The target is a bacterial BrnT family toxin: MDFEWDADKAARNLRKHGVAFEDAARVFLDSGRIESYDGRSDYGEDRWATIGQVYATVLYVVYTVRHEDTTRIISARKALHHEQTQYREANA

The starting design is a 94-residue minibinder: MSKLVRRLKKREKEIIKAVREAKSKEEADKIFKEVVSDAVNALNKSRKNIMGNVIILTKLFRKARKAMEKSKEEFIKEIRKIYKYAIKIAKEAE

Here is the predicted structure of the unmutated complex.
């Protein structure tokens, strides 16, 4: 699986949320991650989000699928409390 | 696992009825969001071939959204494809 992202967006995301996109990409190695579909695709792009664990941290990662083997990371942040609960319950 | 398949079949019937009775674009959009939720739930319960299923679901959701702008019958046609695929996902978890 190949990953891509906008370098300026990655820098802003790191500054704003403390999460490097290189680390966020590791969320896709978590077989216990939870997918959701972001209905804001009216802007011409279908977005998904995944809640998954990287190291000791549960992340919320927004991405698109550009074509079958390329995943574009849009944003990444630490999961909110209720998102962490969803993750834990799905993996209980 | 047959619980999820039975639920998806029941949901498909309920959804198609709702589409035929819908009187506004707002109602149709709400119905589409329910279809998405049902399919994504099946994905999250299966936990198999996650990215392969995301790719296919993305294409199916896009087609259904376009069909929603054309006619109820086109929308229903694409909804049936989504539930057929969601049932396939559910059976993979068995």
């Amino acid at each position: 699986m190949d990953f891509e992202w906008d370098a300026d967006k990655a820098a802003r995301n790191l500054r704003k949320h403390g999460v490097a996109f290189e680390d966020a990409a590791r969320v896709f190695l978590d077989s216990g991650r939870i997918e959701s579909y972001d209905g804001r695709s009216d802007y011409g792009e279908d977005r998904w989000a995944t809640i998954g664990q990287v190291y000791a941290t549960v992340l919320y990662v927004v991405y698109t699928v550009r074509h079958e083997d390329t995943t574009r990371i849009i944003s990444a942040r630490k999961a909110l409390h209720h998102e962490q609960t969803q993750y834990r319950e799905a993996n209980a | 696992m047959s619980k999820l398949v039975r639920r998806l079949k029941k949901r498909e019937k309920e959804i198609i009825k709702a589409v035929r009775e819908a009187k506004s674009k707002e109602e149709a959009d709400k119905i589409f969001k329910e279809v998405v939720s049902d399919a994504v739930n099946a994905l999250n319960k299966s936990r198999k071939n996650i990215m392969g299923n995301v790719i296919i679901l993305t294409k199916l959701f896009r087609k259904a959204r376009k069909a929603m702008e054309k006619s109820k019958e086109e929308f229903i046609k694409e909804i049936r494809k989504i539930y057929k695929y969601a049932i396939k996902i559910a059976k993979e978890a068995e």

The site centers on the target's strands, which present Ile34, Glu35, Tyr37, Trp48, Tyr63 and Val65, with Asp46 in a loop and Ala90 and Asn91 in a helix. The binder meets them with its second and third helices and the loop between. Every structure and binding outcome here is a prediction, with no laboratory measurement behind it. Each step makes swaps in the working design, the best binder so far, and is compared with it.

## Step 1

What does N44L+V54H do to the starting design?

Result: The calculation strongly disfavors it. Binder Asn44 had hydrogen-bonded to the backbone of target Glu35, and binder Val54 had rested on target Trp48. The variant cannot be placed reliably. Leucine's side chain cannot hydrogen-bond, and histidine is bulkier and more polar than valine, so either swap could be responsible.

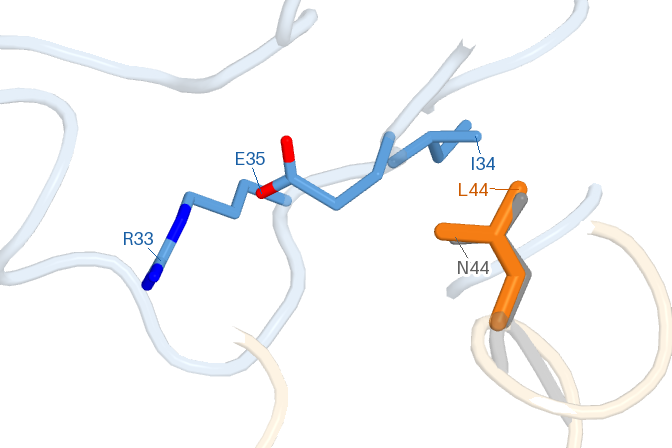
N44L, overlaid on the earlier pose near target Ile34 and Glu35, with the old side chain gray, the new orange and the target blue. Here and below, any dashes link polar atoms that lie close in one sampled model; the text counts only contacts that most of the models share.

## Step 2

How does M51W+F61M fare on the third helix?

Result: A much weaker binder is expected. Binder Met51 had touched target Met1, Phe28 and Tyr63, whereas tryptophan reaches only the first, perhaps because its rigid rings fit less well. Binder Met61 keeps the contacts with target Tyr37 and Trp48.

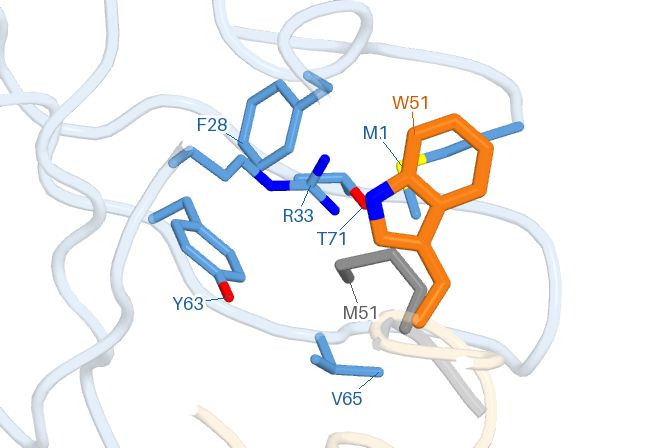
M51W beside target Met1, Phe28 and Tyr63.

## Step 3

What happens when R47F+R65N replaces two arginines?

Result: It is far inferior by the score. Binder Arg47 had hydrogen-bonded to target Ala90 and Asn91, while binder Arg65 had bonded to target Tyr37 and formed a salt bridge with Asp46. No dependable pose emerges, so the role of these polar links is only an inference.

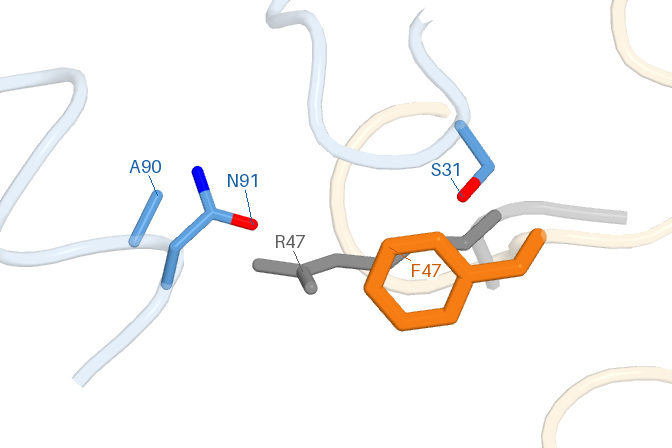
R47F, overlaid on the earlier pose near target Ala90 and Asn91.

## Step 4

What about V54T+R65Q, which roughly preserves size?

Result: This pair is heavily disfavored by the calculation, and its placement is uncertain. Threonine puts a hydroxyl where valine met target Trp48, and glutamine lacks the charge that paired with target Asp46. Either could matter.

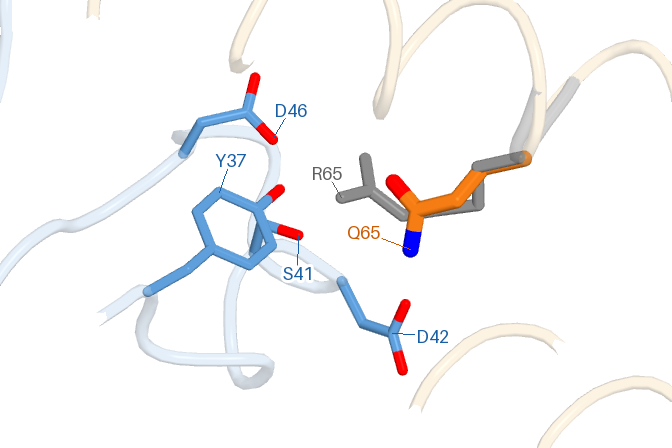
R65Q, overlaid on the earlier pose near target Tyr37 and Asp46.

## Step 5

V36Y+L57K adds a ring and a charge; what follows?

Result: Binding is expected to be far weaker. Both new side chains touch target Trp48, but the binder shifts, and its Val40, Leu43 and Val54 all leave that ring. Added bulk or charge may disrupt this nonpolar cluster.

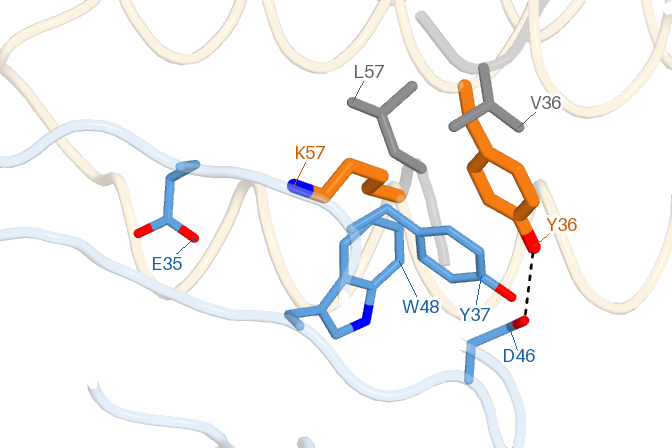
V36Y+L57K around target Tyr37 and Trp48.

## Step 6

How does T58L+R65Y compare?

Result: It is inferior by the score. Binder Leu58 lies against target Tyr37 and Asp46 but cannot make threonine's hydrogen bond to target Trp48. Binder Tyr65 finds no lasting partner, giving up arginine's salt bridge and hydrogen bond. The new packing apparently fails to compensate.

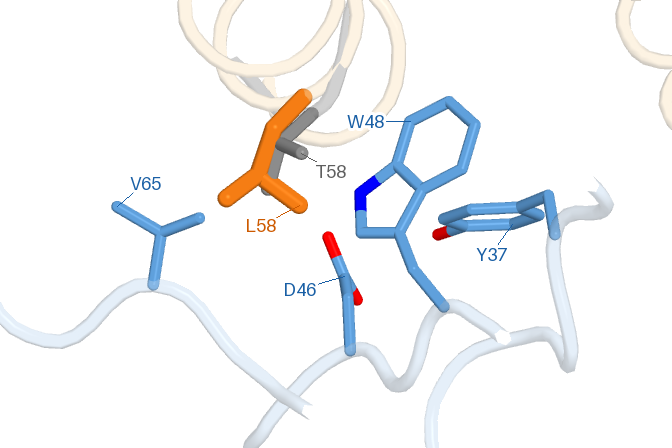
T58L among target Tyr37, Asp46 and Trp48.

## Step 7

What comes of R7K+Y85E, on the binder's first and fourth helices?

Result: The calculation strongly favors it, and both swaps enter the working design. Neither position holds a steady contact with the target before or after, so the contacts do not explain the gain.

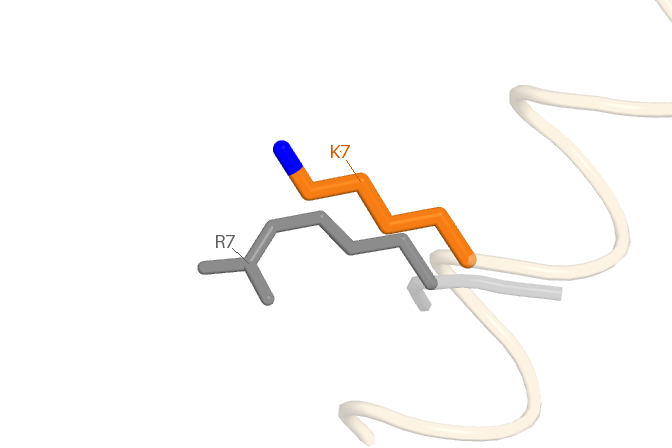
R7K, with no target residue close enough to draw.

## Step 8

Where does F61I+R62L lead?

Result: It is expected to be a much weaker binder. Binder Phe61 had spanned target Tyr37 and Trp48, but isoleucine keeps only the tyrosine. Binder Leu62 merely grazes target Asp46, where arginine had formed a salt bridge. Both losses plausibly contribute.

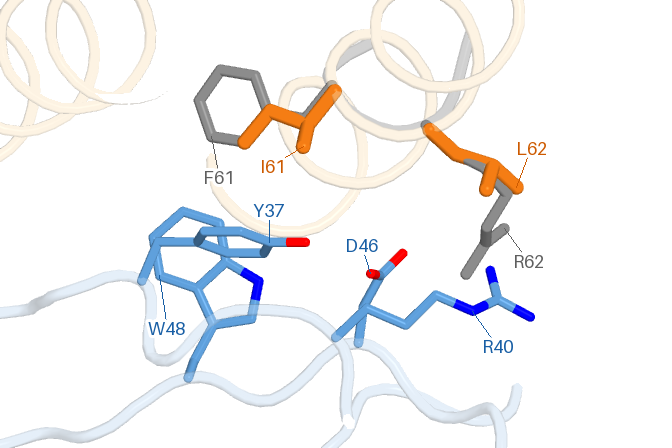
F61I+R62L near target Tyr37, Asp46 and Trp48.

## Step 9

And if that isoleucine has another partner, in V36F+F61I?

Result: By the score, this is far inferior. Binder Phe36 meets target Tyr37 as valine did, but binder Ile61 leaves that tyrosine and hardly reaches target Trp48. A ring at binder position 36 seems no substitute for one at 61.

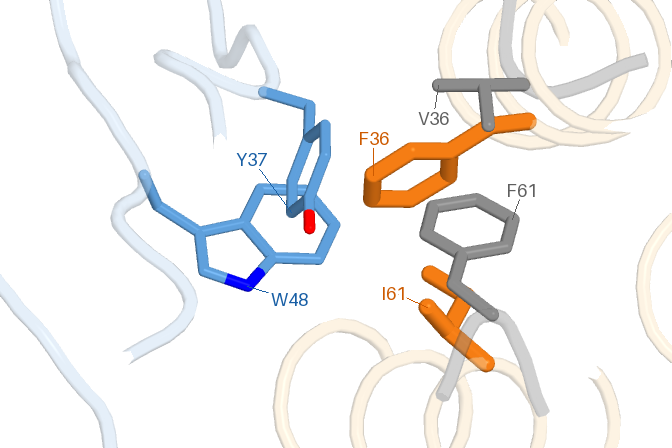
V36F+F61I beside target Tyr37 and Trp48.

## Step 10

What is the effect of V36I+M51F?

Result: The score is about level, and neither swap is kept. Binder Ile36 retains the contact with target Tyr37. Binder Phe51 stays on target Met1 and trades target Phe28 and Tyr63 for Val65 and Asp69, possibly an even exchange.

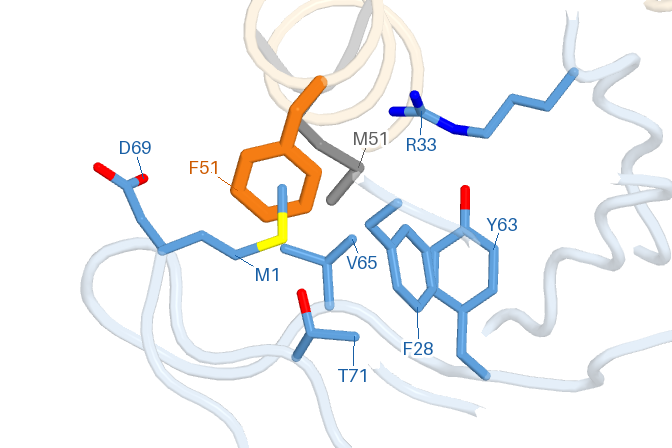
M51F among target Met1, Phe28, Val65 and Asp69.

## Step 11

How does V40A+M51L, with both positions still nonpolar, turn out?

Result: It is strongly disfavored by the calculation. Binder Ala40 loses valine's contact with target Trp48 and only brushes Glu35. Binder Leu51 keeps target Met1 but loses Phe28 and Tyr63. The shorter side chains probably leave gaps.

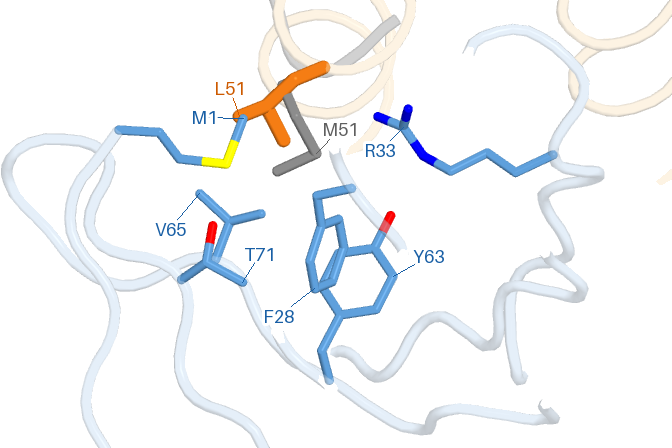
M51L near target Met1, Phe28 and Tyr63.

## Step 12

N44Y+R65G enlarges one side chain and removes another; with what outcome?

Result: The calculation has no clear preference, so the working design stands. Binder Tyr44 gives up the hydrogen bond to target Glu35 while touching Ile34 and Ala90, and binder Gly65 has no steady partner. New contacts elsewhere, including a hydrogen bond from binder Arg47 to the backbone of target Gly32, may compensate.

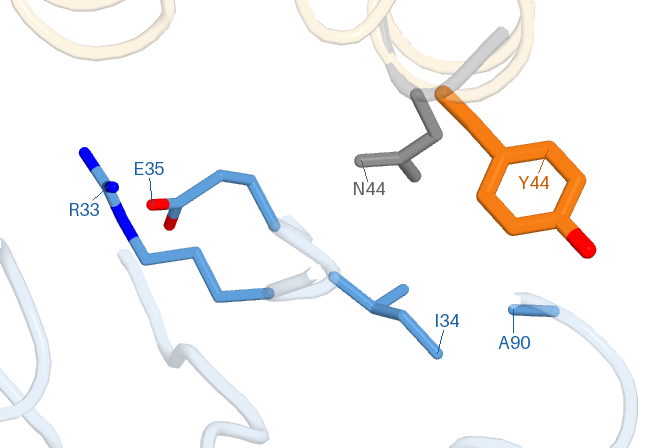
N44Y beside target Ile34, Glu35 and Ala90.

## Step 13

What does M1E+I50L change?

Result: A stronger binder is expected, and both swaps are carried forward. Binder Leu50 keeps target Arg33 and exchanges Glu35 for Ser31. Further along, binder Val54 gains target Tyr63, binder Thr58 moves its packing from target Asp46 to Val65, and binder Lys59 forms a salt bridge with target Asp69. Leucine's different branching may let the helix settle differently, although binder Glu1, which has no steady target contact, could also contribute.

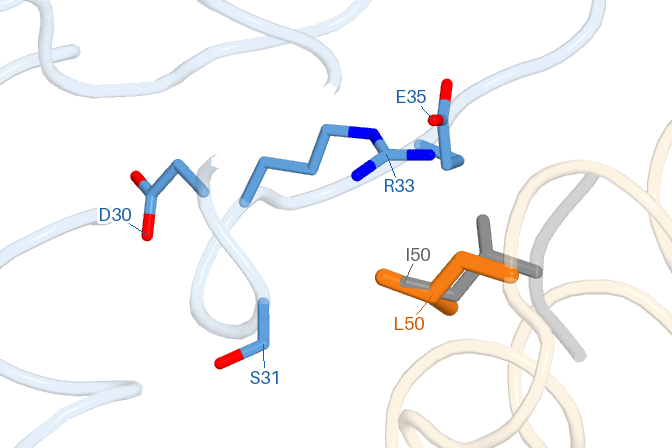
I50L near target Ser31, Arg33 and Glu35.

## Step 14

How is L43V+F61M received?

Result: The calculation disfavors it. Binder Leu43 had lain against target Glu35 and Trp48, whereas the shorter valine scarcely reaches the glutamate. Binder Met61 holds target Tyr37 alone. Thinner coverage of target Trp48 is a likely cost.

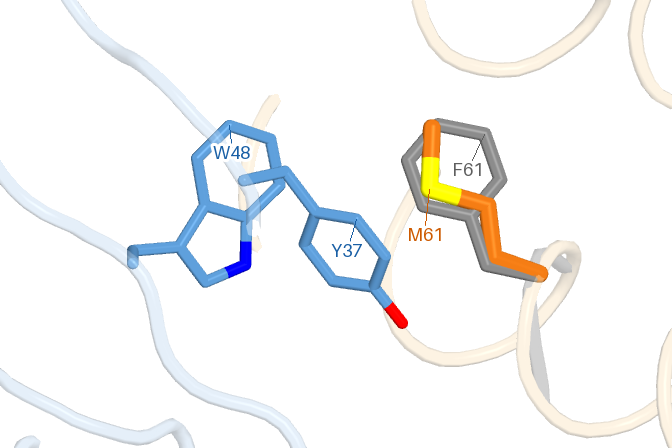
F61M beside target Tyr37 and Trp48.

## Step 15

What about larger side chains, with V40L+L57F?

Result: The variant is inferior by the score. Both residues still touch target Trp48, and binder Leu40 adds target Ser36 and Tyr37. However, binder Leu43, Leu50 and Thr58 lose their packing against target Trp48, Ser31 and Val65 respectively, suggesting that the extra bulk displaces neighbors.

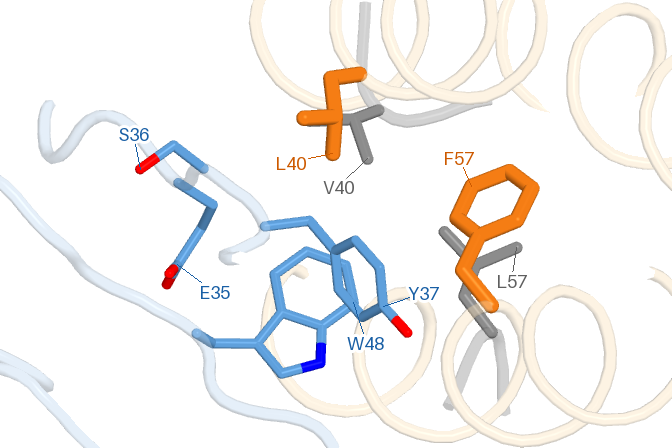
V40L+L57F around target Ser36, Tyr37 and Trp48.

## Step 16

Which way does V54M+R62A move the design?

Result: Much weaker binding is expected. Binder Met54 keeps valine's partners, target Glu35, Trp48 and Tyr63. Binder Ala62 loses arginine's salt bridge to target Asp46 and its hydrogen bond to the backbone of target Val65, while binder Arg47 lets go of target Ala90 and Asn91. These polar losses may explain the drop.

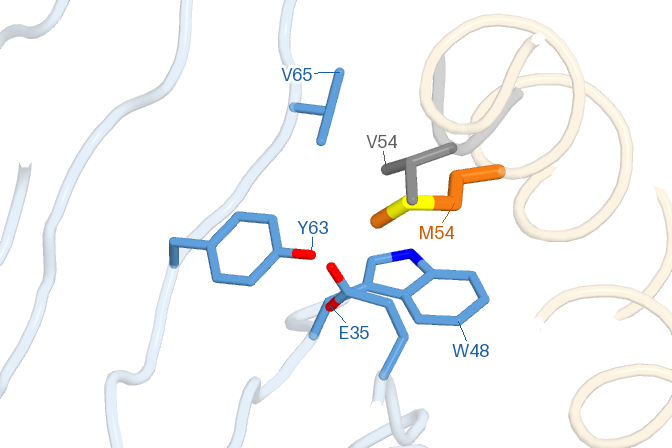
V54M among target Glu35, Trp48 and Tyr63.

## Step 17

At the same positions, what does V54Y+R62M do?

Result: It is sharply disfavored by the calculation, which yields no trustworthy pose. Tyrosine may crowd the space valine filled beside target Trp48, and methionine, though long, has no charge to offer target Asp46.

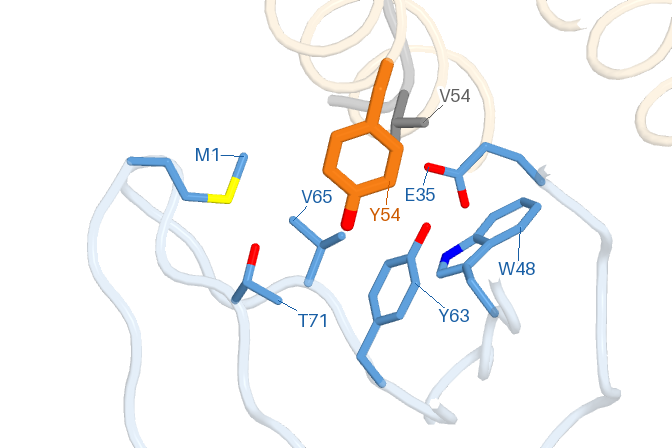
V54Y, overlaid on the earlier pose near target Trp48 and Tyr63.

## Step 18

What should we expect from L50A+I55D?

Result: The prediction is a weaker binder. Binder Ala50 loses target Ser31 and only skims Arg33. Binder Asp55 puts a negative charge where isoleucine had touched target Asp69, and the salt bridge from binder Lys59 to that residue disappears, possibly through repulsion between the aspartates.

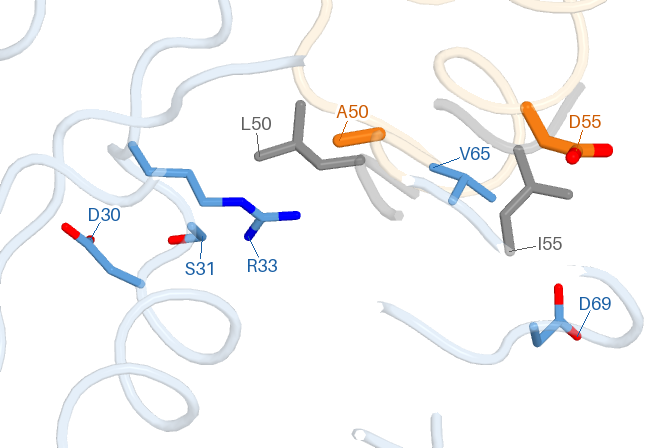
L50A+I55D near target Ser31, Arg33, Val65 and Asp69.

## Step 19

T58S+F61Y removes a methyl and adds a hydroxyl; how does it fare?

Result: By the score, it is inferior. Binder Ser58 still hydrogen-bonds to target Trp48 but loses Val65, while binder Tyr61 keeps both aromatic partners. The salt bridge between binder Lys59 and target Asp69 also goes. The missing methyl may matter, but neither swap is tested alone.

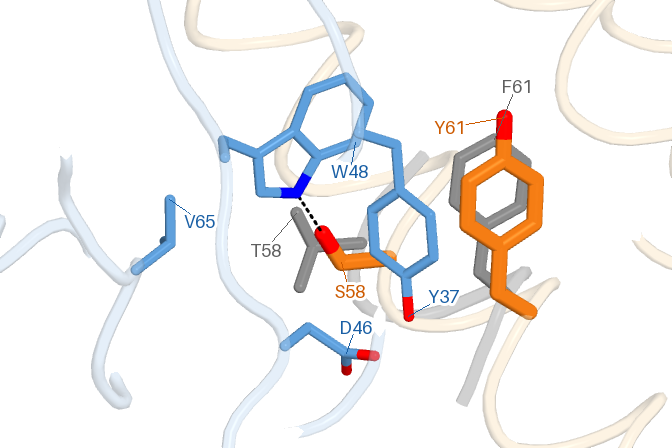
T58S+F61Y beside target Tyr37, Trp48 and Val65.

## What the target wants

The best design overall carries R7K+Y85E and M1E+I50L, and is far superior to the start by the score: ESKLVRKLKKREKEIIKAVREAKSKEEADKIFKEVVSDAVNALNKSRKNLMGNVIILTKLFRKARKAMEKSKEEFIKEIRKIYKEAIKIAKEAE

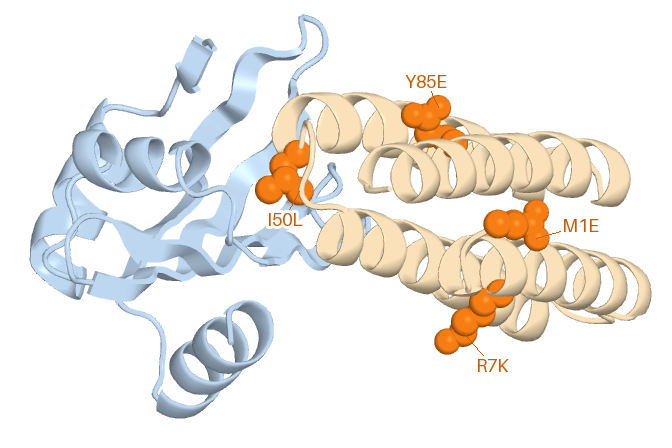
The final complex, with the target pale blue, the binder pale orange and the changed side chains as orange spheres.

The predictions favor a nonpolar cluster over target Tyr37 and Trp48, supplied in the confidently modelled final complex by binder Val36, Val40, Leu43, Val54, Leu57 and Phe61. They lean toward compact valine at binder position 54 and phenylalanine at 61, with binder Thr58 offering both a hydrogen bond to target Trp48 and packing against Val65. Nearby, binder Leu50 covers target Ser31 and Arg33, and flexible binder Met51 reaches target Met1 and Phe28.

Around this cluster, they favor positive side chains: binder Arg62 for target Asp46, binder Lys59 for target Asp69, and binder Arg47 for target Ala90 and Asn91. Binder Asn44 and Arg65 can be replaced in at least one combination, and V36I+M51F is also tolerated.

The calculations discourage shrinking, crowding or charging the cluster, removing the charge at binder position 62, and placing an acid beside target Asp69. Because the swaps all come in pairs, these preferences remain inferences, and the large gain from R7K+Y85E suggests that positions outside the interface deserve attention too.